# Mutational analysis of an antibody Fv against an Acidimicrobiaceae cupin

The target is a cupin from an Acidimicrobiaceae bacterium.

Target sequence: MKVSEKSADGPLVRRIEDSDEENWSNNDGLIVRWWTLLSKDRTPSSGLTAGIAEIPVDAVAPERGHSHDQNEIYFILEGEGTLHTKTGKKHVIKGDAIFLPGGEEHHITNTGLETLKLLYVFDTDSFDDVEYVPPCP

Starting Fv, with VH and VL each numbered sequentially: VH: EVQLQQSGAELVKPGSSVKISCKTSGDDVDRAVINWVKQSHGKSLEWIGNIRLNKGKTRYNQKFKGKATLTVDKSSSTAYIQLNSLTSEDSAVYYCARRPPSPTGLARGTLKYWGQGTTLTVSS VL: DIVMTQSPASLSASVGDTVTITCRASEFGFPDVTWYQQKQGGSPQLLVYATSKLADAVPSRFSGSGSGTQFSLKINRLQPEDFGTYYCQHAFYVYAAFGGGTKLEIK

Co-folded model of the target and the binder:
Amino acid sequence: MKVSEKSADGPLVRRIEDSDEENWSNNDGLIVRWWTLLSKDRTPSSGLTAGIAEIPVDAVAPERGHSHDQNEIYFILEGEGTLHTKTGKKHVIKGDAIFLPGGEEHHITNTGLETLKLLYVFDTDSFDDVEYVPPCP
Amino acid sequence: EVQLQQSGAELVKPGSSVKISCKTSGDDVDRAVINWVKQSHGKSLEWIGNIRLNKGKTRYNQKFKGKATLTVDKSSSTAYIQLNSLTSEDSAVYYCARRPPSPTGLARGTLKYWGQGTTLTVSS
Amino acid sequence: DIVMTQSPASLSASVGDTVTITCRASEFGFPDVTWYQQKQGGSPQLLVYATSKLADAVPSRFSGSGSGTQFSLKINRLQPEDFGTYYCQHAFYVYAAFGGGTKLEIK
């Protein structure tokens, strides 16, 4: 996607159709797919990076999560799952908002009967700012 | 089009310090992340750390904390690595490198653009 | 820390051979391996990213693959210009973990 203009003038409306599907998978199958809706390298926006992620029922679940410096929000749009952190697990359902402080080890798995769909938001200009850090022993 | 140009070879004595520069140009310079890699004895590669040009935020491999200090001069698009208390074990080629621009889903450790390398020789 | 164990450390092969270099990650997790080629006197150059995608201008005789903790670089119909050292890297994390390298010598 070419970013030909940078603007903070007025509201910006983005749809999934405006973005390419992206995914992360291994030889065992799909882990997660997503669509970046707002990111300064691709859209005339700043301060926040946001998109939609989907985790199908048959998705491959990693053993451990990751961390990054940015604060992150998940908002559960459809389905249900399990949020994994260093201190435990928490069941999450449609309508839940999840705050992930910077540095918090986390990942989310689909533990329901339909695709887990969520909004994600980082408190940074661009997805390129997000650097994944391995779990700490 | 992304380019990284490093300062020249250094011959230094044990116990001293050295500062190696890496000037970058091309796409997204204002948001560039400069990674530093040590290559000992022409074979093994070790990641030292990285620094963001725009804000100077650093991240270090624990092994190199105290040995290496990363800094930037934003106005000249130049990153620096300073190596302290040099010993013969610090003799190596030091590379700076940048990752590709925002490829979604790609790990942030992938290094697409490399400087030419700076040979450091620590000799009594 | 993730440790990448690369093998073999050195390999001699003839022009036209098919060779395979392997790399094992110490943990099962995020499957994203990068391969670099370093010719004598040069800097490392990106060869394969995202486990299996070829970098620009890399010939199709190179291929990467992997599953779980095991990753491979395959070079079909080895050419004289393929001489050099190859490194794997676990690339998902910003914290780069390199394999020990494989020196490929052409006979």
């Amino acid at each position: 996607m070419k970013v030909s203009e940078k603007s903070a003038d007025g509201p910006l409306v983005r749809r999934i159709e405006d973005s390419d599907e992206e995914n992360w998978s291994n030889n065992d199958g799909l882990i997660v797919r997503w669509w970046t809706l707002l990111s300064k390298d691709r859209t005339p926006s700043s301060g926040l990076t946001a998109g939609i992620a989907e985790i199908p029922v048959d998705a491959v679940a990693p053993e451990r999560g990751h961390s990054h410096d940015q604060n992150e929000i998940y908002f559960i749009l459809e389905g249900e799952g399990t949020l994994h952190t260093k201190t435990g697990k928490k069941h999450v359902i449609k309508g839940d908002a999840i705050f992930l402080p910077g540095g918090e080890e986390h990942h989310i798995t689909n533990t329901g009967l339909e695709t887990l769909k969520l909004l994600y938001v980082f408190d940074t200009d661009s997805f390129d700012d997000v650097e994944y850090v391995p779990p700490c022993p | 089009e992304v380019q990284l140009q490093q300062s020249g070879a250094e011959l230094v004595k044990p116990g001293s310090s050295v500062k190696i520069s890496c000037k970058t140009s091309g796409d997204d310079v204002d948001r560039a992340v400069i990674n530093w890699v040590k290559q000992s004895h022409g074979k093994s590669l070790e990641w030292i750390g990285n620094i963001r040009l725009n804000k100077g935020k650093t991240r270090y491999n624990q092994k190199f904390k105290g040995k290496a200090t990363l800094t930037v001069d934003k106005s000249s698009s130049t990153a620096y690595i300073q190596l302290n208390s040099l010993t013969s074990e610090d003799s190596a080629v030091y590379y700076c490198a940048r990752r590709p621009p925002s490829p979604t889903g790609l790990a942030r450790g992938t290094l697409k653009y490399w400087g030419q390398g700076t040979t450091l020789t620590v000799s009594s | 820390d993730i440790v990448m164990t690369q093998s073999p450390a050195s390999l001699s092969a003839s022009v036209g051979d098919t060779v395979t270099i392997t790399c094992r990650a110490s943990e099962f997790g995020f499957p994203d391996v990068t391969w670099y080629q370093q010719k004598q006197g040069g800097s490392p150059q990106l060869l394969v990213y995202a486990t299996s995608k070829l970098a620009d201008a890399v010939p199709s005789r190179f291929s990467g693959s992997g599953s779980g903790t095991q990753f491979s670089l395959k070079i079909n119909r080895l050419q004289p210009e393929d001489f050099g050292t190859y490194y794997c890297q676990h690339a998902f994390y910003v914290y780069a973990a390199f394999g020990g390298g494989t020196k490929l010598e052409i006979k």

All structures and binding effects described here are inferred by computation, not observed experimentally.

## VL Y93R

Starting from the initial design as the template, VL Y93R is predicted to be severely damaging. The original CDR-L3 tyrosine lies along the target's Tyr132, Val133, Pro134 and Pro135, whereas the arginine variant cannot be placed reliably on the target. A flexible, charged side chain is probably a poor substitute for a ring on this largely nonpolar stretch.

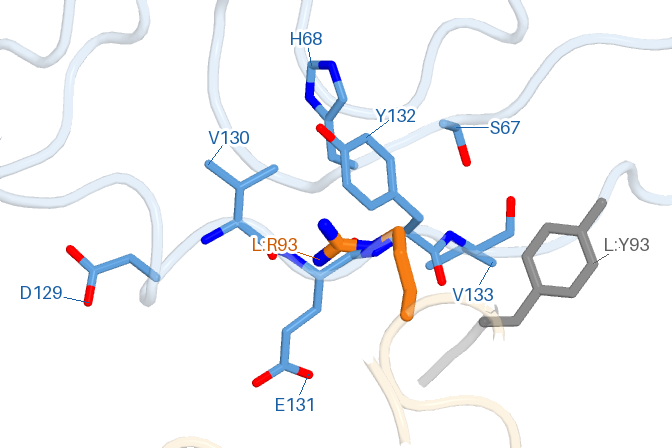
VL Y93R overlaid on the template's pose near target Glu131, Tyr132 and Val133, with the old side chain gray, the new one orange and target residues blue. In every panel, a dashed line is a polar contact in that particular model; the description keeps to bonds found in a majority of the models.

## VL V94W

The neighboring mutation, VL V94W, also ranks far worse. The valine rests against target Glu131 and forms a backbone-to-backbone hydrogen bond with target Tyr132. With tryptophan, no dependable binding arrangement emerges, perhaps because the bulky indole cannot fit where the main chains approach so closely.

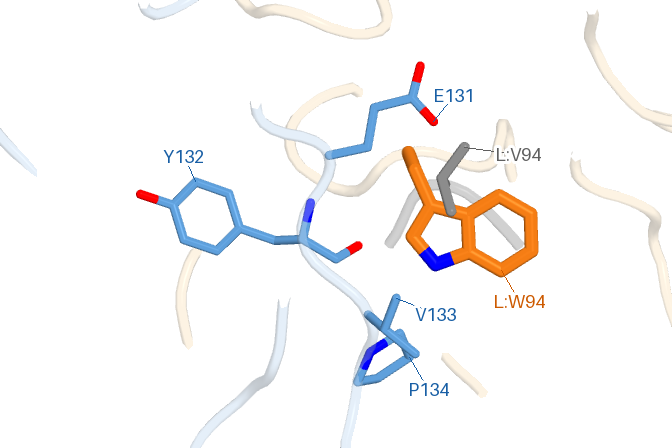
VL V94W with target Glu131, Tyr132, Val133 and Pro134.

## VL F30Y

VL F30Y, in CDR-L1, is predicted to be highly advantageous and becomes the template. Tyrosine retains the phenylalanine's contacts with target Trp24 and Pro62 and also reaches target Ile31. Elsewhere, the VL Gly66 backbone bonds to that of target Asn27, the VL Gly68 backbone hydrogen-bonds to target Asp28, and VH Ser102 settles against target Asp41. Keeping the ring while extending it by a hydroxyl may seat the whole Fv better.

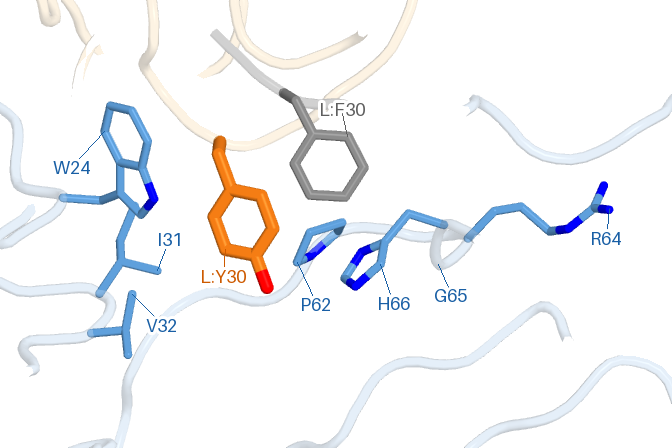
VL F30Y among target residues including Trp24, Ile31 and Pro62.

## VH R31Q

The CDR-H1 mutation VH R31Q ranks worse than the template. The arginine lies against target Asp41 and forms a salt bridge with target Asp128, which glutamine only grazes. VH Arg52 and Arg99 take up salt bridges to Asp128, but other contacts with target Asp41, Phe127 and Asp129 disappear. This acidic patch appears to favor a positive charge at VH position 31, and the arginine is retained.

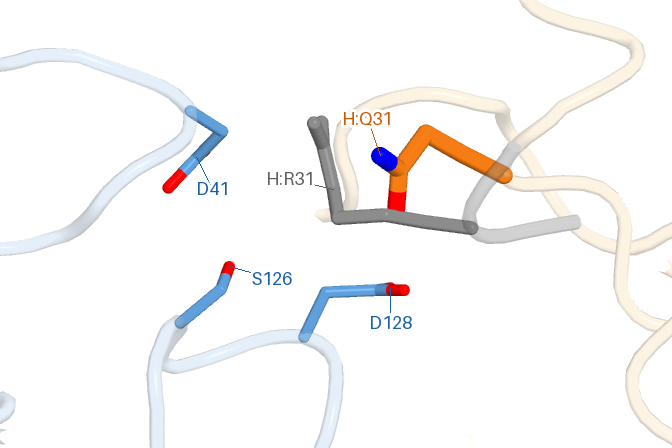
VH R31Q with target Asp41, Ser126 and Asp128.

## VH G105P

VH G105P, in CDR-H3, is predicted to be damaging and is not adopted. Glycine makes only glancing contact with target Glu22 and Arg42, while proline presses against target Trp34 and Phe127, and VH Ser102 loses its contact with target Asp41. The new packing looks favorable in isolation, so the cost may lie in restricting a backbone that needs glycine's freedom.

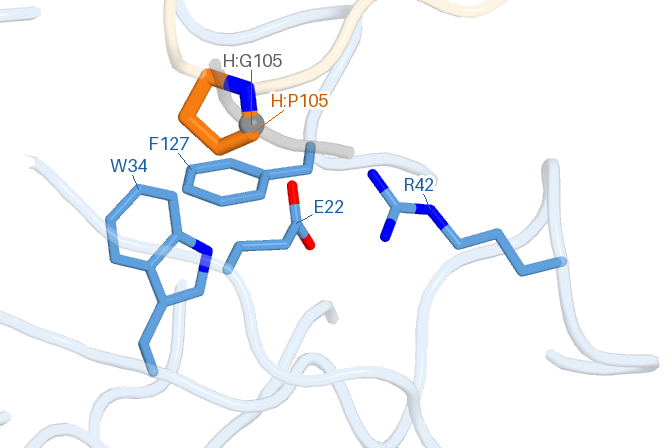
VH G105P with target Glu22, Trp34, Arg42 and Phe127.

## VH R108K with VL G29R, P31I and D32A

Together, VH R108K and VL G29R, P31I and D32A rank better, and all four enter the template. In CDR-H3, VH Arg108 lies against target Phe127 and Tyr132, while the replacement lysine hydrogen-bonds to the backbone of target Phe127 and Val130.

In CDR-L1, VL Gly29 scarcely reaches target Pro62, whereas arginine packs against target Arg64 and Pro135 despite the nearby like charge. VL Ile31 gives up the proline's packing with target Trp24, Asn26 and Ile31, merely brushing Trp24. VL Ala32 sits more closely against that tryptophan than the aspartate does, plausibly because a methyl group suits an aromatic surface.

VH Leu106 also gains contact with target Tyr132, and VL Tyr30 trades target Ile31 for Gly65 and a hydrogen bond to His107, although some contacts with target Asp28 and Asp41 lapse. The gain cannot be assigned to any single mutation.

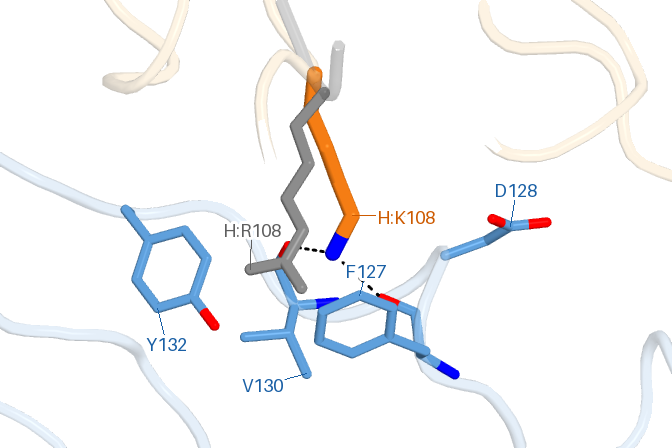
VH R108K with target Phe127, Asp128, Val130 and Tyr132.

## VL S52D

VL S52D is predicted to be tolerated, with essentially no change in rank. The CDR-L2 serine has no persistent contact with the target, and aspartate only skims target Ser25. The position seems peripheral, and the template keeps serine.

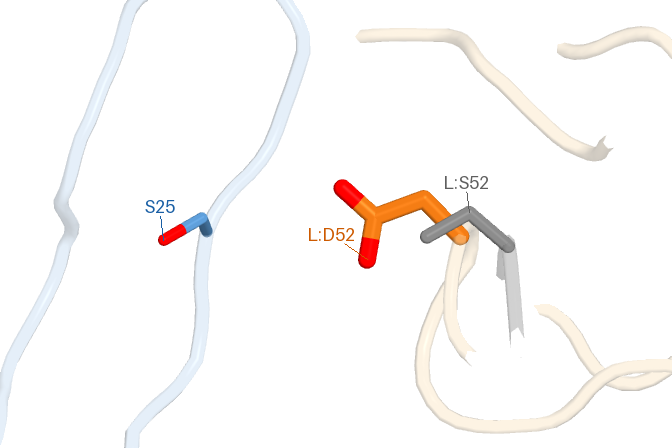
VL S52D beside target Ser25.

## VL R29D

Reversing a charge through VL R29D gives a variant that ranks worse. Aspartate might be expected to complement target Arg64, but it forms no salt bridge and lies against target Pro62, abandoning the arginine's contacts with Arg64 and Pro135. VL Tyr30 also loses target Gly65 and its hydrogen bond to His107. Arginine stays, its reach apparently mattering more than the local repulsion.

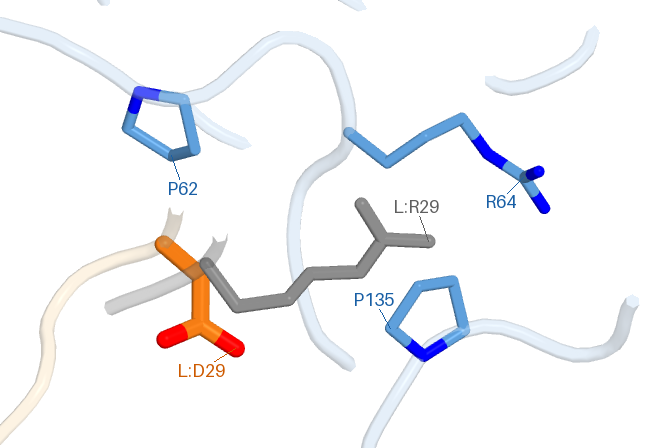
VL R29D with target Pro62, Arg64 and Pro135.

## VH G109Q

VH G109Q is predicted to be advantageous and is carried forward. Neither glycine nor glutamine at this CDR-H3 position engages the target consistently. The adjacent VH Lys108 gains packing with target Tyr132 and VL Ser67 with target Asn27, while VH Arg31 loses contact with target Asp41. An indirect effect on loop shape is possible, but the contacts do not establish the cause.

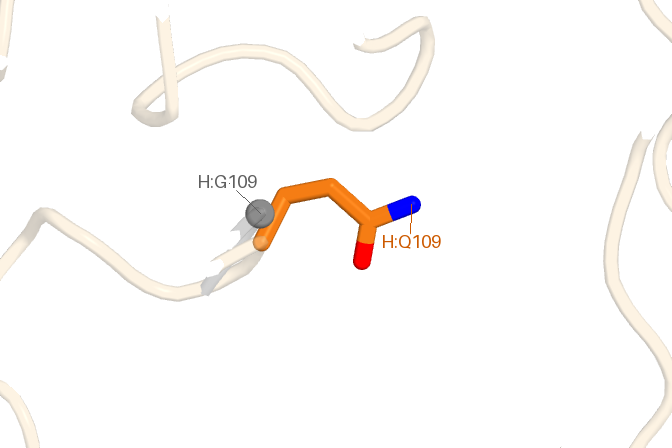
VH G109Q, with no target residue close enough to be drawn.

## VH R59T and L106F with VL I31T and Y93F

The variant combining VH R59T and L106F with VL I31T and Y93F ranks far worse and is set aside. In CDR-H2, VH Thr59 loses the arginine's salt bridges to target Asp69 and Glu131. VH Phe106 keeps target Trp24 but exchanges the leucine's contacts with Trp34 and Tyr132 for Val32. VL Thr31, like isoleucine, only brushes Trp24.

VL Phe93 still covers target Tyr132 to Pro134, but loses Pro135 and, lacking a hydroxyl, the tyrosine's hydrogen bond to the target Gly65 backbone. The bond from VL Tyr30 to target His107 also disappears. Any of these losses could contribute.

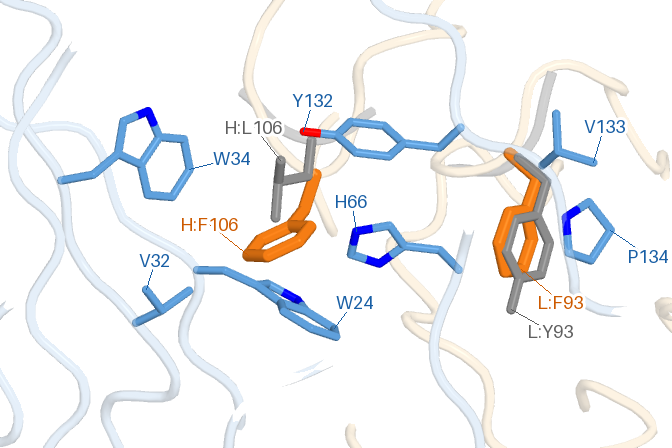
VL Y93F and VH L106F with target residues including Trp24, Val32, Trp34 and Tyr132.

## VL Y93I

On its own, VL Y93I is predicted to be strongly damaging, so tyrosine remains. Isoleucine preserves packing with target Tyr132, Val133 and Pro134 but, like phenylalanine, forfeits Pro135 and the hydrogen bond to Gly65. Contacts between VH Leu106 and target Tyr132, and between VL Tyr30 and target Gly65, also vanish. Alongside the arginine result, this suggests that neither polarity nor hydrophobicity alone suffices: tyrosine supplies a broad ring and a well-placed hydroxyl together.

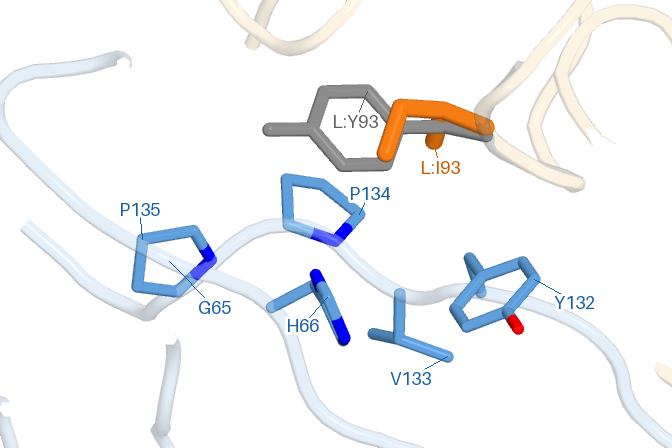
VL Y93I with target Gly65, His66 and Tyr132 to Pro135.

## VH G105E, L106D and K108E with VL K53R

Introducing VH G105E, L106D and K108E together with VL K53R yields a variant that ranks far worse and is discarded. In the template, VH Leu106 nestles against target Trp24, Trp34 and Tyr132, and VH Lys108 bonds to the backbone of target Phe127 and Val130. VH Gly105 and VL Lys53 make only marginal contacts. The variant has no trustworthy modelled pose. Placing carboxylates among aromatic rings and near target Asp128 and Glu131 is a likely cause, though the individual effects are unresolved.

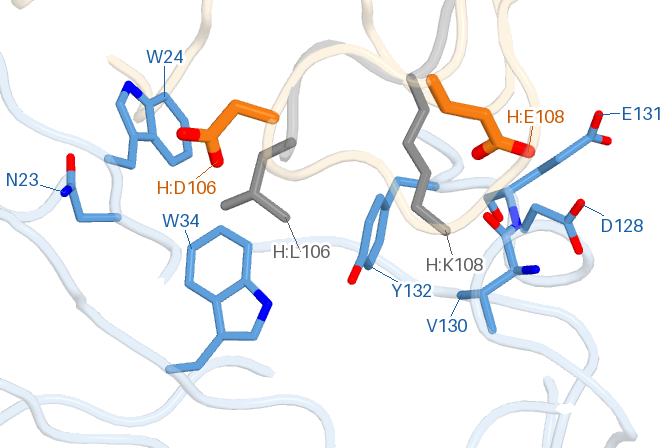
VH L106D and K108E overlaid on the template's pose near target Trp24, Trp34, Asp128, Glu131 and Tyr132.

## VH R59M

VH R59M is predicted to be tolerated, ranking about level with the template, which keeps arginine. The salt bridges to target Asp69 and Glu131 give way to methionine packing against Glu131, while VL Phe28 and Ser67 lose contact with target Val60 and Asn27, respectively. The charge thus seems dispensable, at least when a long side chain remains, so its loss alone is unlikely to explain the earlier variant containing VH R59T.

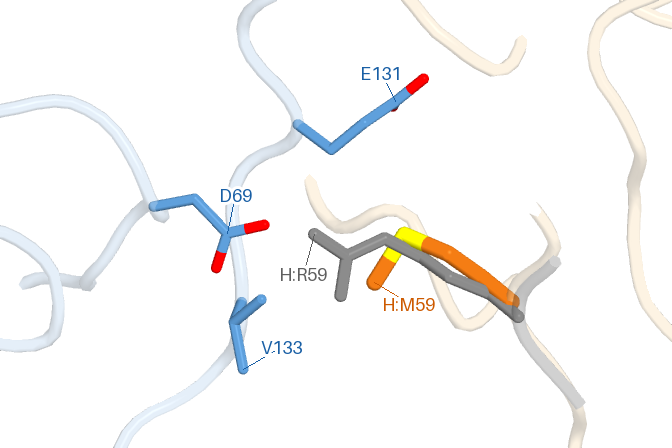
VH R59M with target Asp69, Glu131 and Val133.

## VH G105P revisited

Applied to the current template, VH G105P again ranks worse and is not kept. Proline turns glycine's slight contacts with target Trp34 and Phe127 into close packing. However, VH Pro103 loses target Arg42, VH Leu106 loses target Tyr132, and VL Tyr30 loses its hydrogen bond to target His107. The repeated result supports the inference that proline disturbs CDR-H3.

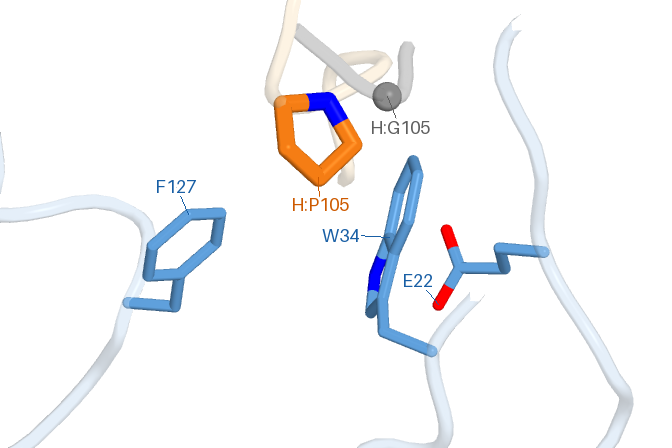
VH G105P with target Glu22, Trp34 and Phe127.

## The resulting design

The best design carries VH R108K and G109Q with VL G29R, F30Y, P31I and D32A. It ranks far better than the starting Fv, and its interface is predicted with confidence.

Final sequence: VH: EVQLQQSGAELVKPGSSVKISCKTSGDDVDRAVINWVKQSHGKSLEWIGNIRLNKGKTRYNQKFKGKATLTVDKSSSTAYIQLNSLTSEDSAVYYCARRPPSPTGLAKQTLKYWGQGTTLTVSS VL: DIVMTQSPASLSASVGDTVTITCRASEFRYIAVTWYQQKQGGSPQLLVYATSKLADAVPSRFSGSGSGTQFSLKINRLQPEDFGTYYCQHAFYVYAAFGGGTKLEIK

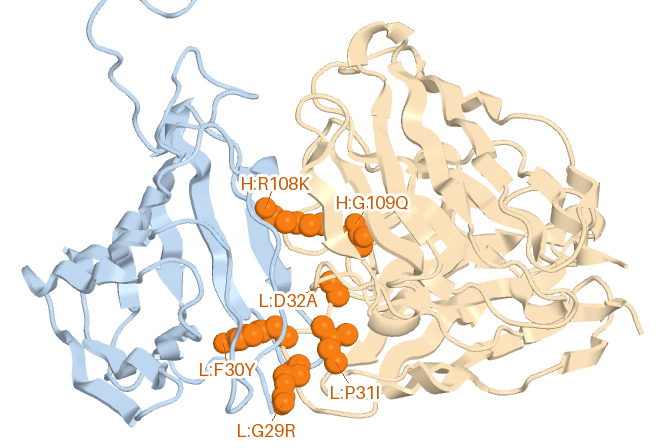
The final complex, with the target pale blue, the binder pale orange and side chains that differ from the start as orange spheres.

## What the target favors

The predictions favor tyrosine at VL position 30, between target Trp24, Pro62 and His107, and at VL position 93, spanning target Tyr132 to Pro135 and bonding to Gly65. VL position 94 appears to need a compact residue such as valine to preserve backbone pairing with target Tyr132. At VL position 29, arginine is preferred to aspartate despite target Arg64.

The acidic surface around target Asp69, Asp128, Asp129 and Glu131 is met by basic residues: VH Arg31, Arg52, Lys57, Arg59, Arg99 and Lys108. Of these, Arg31 is favored over glutamine, whereas Arg59 can yield to methionine. In CDR-H3, the models support glycine at VH position 105, leucine at 106 against the target's aromatic residues, and glutamine at 109.

The changes predicted to weaken binding, and so best avoided, are replacing VL Tyr93, adding bulk at VL position 94, placing proline at VH position 105 and clustering acidic residues in CDR-H3.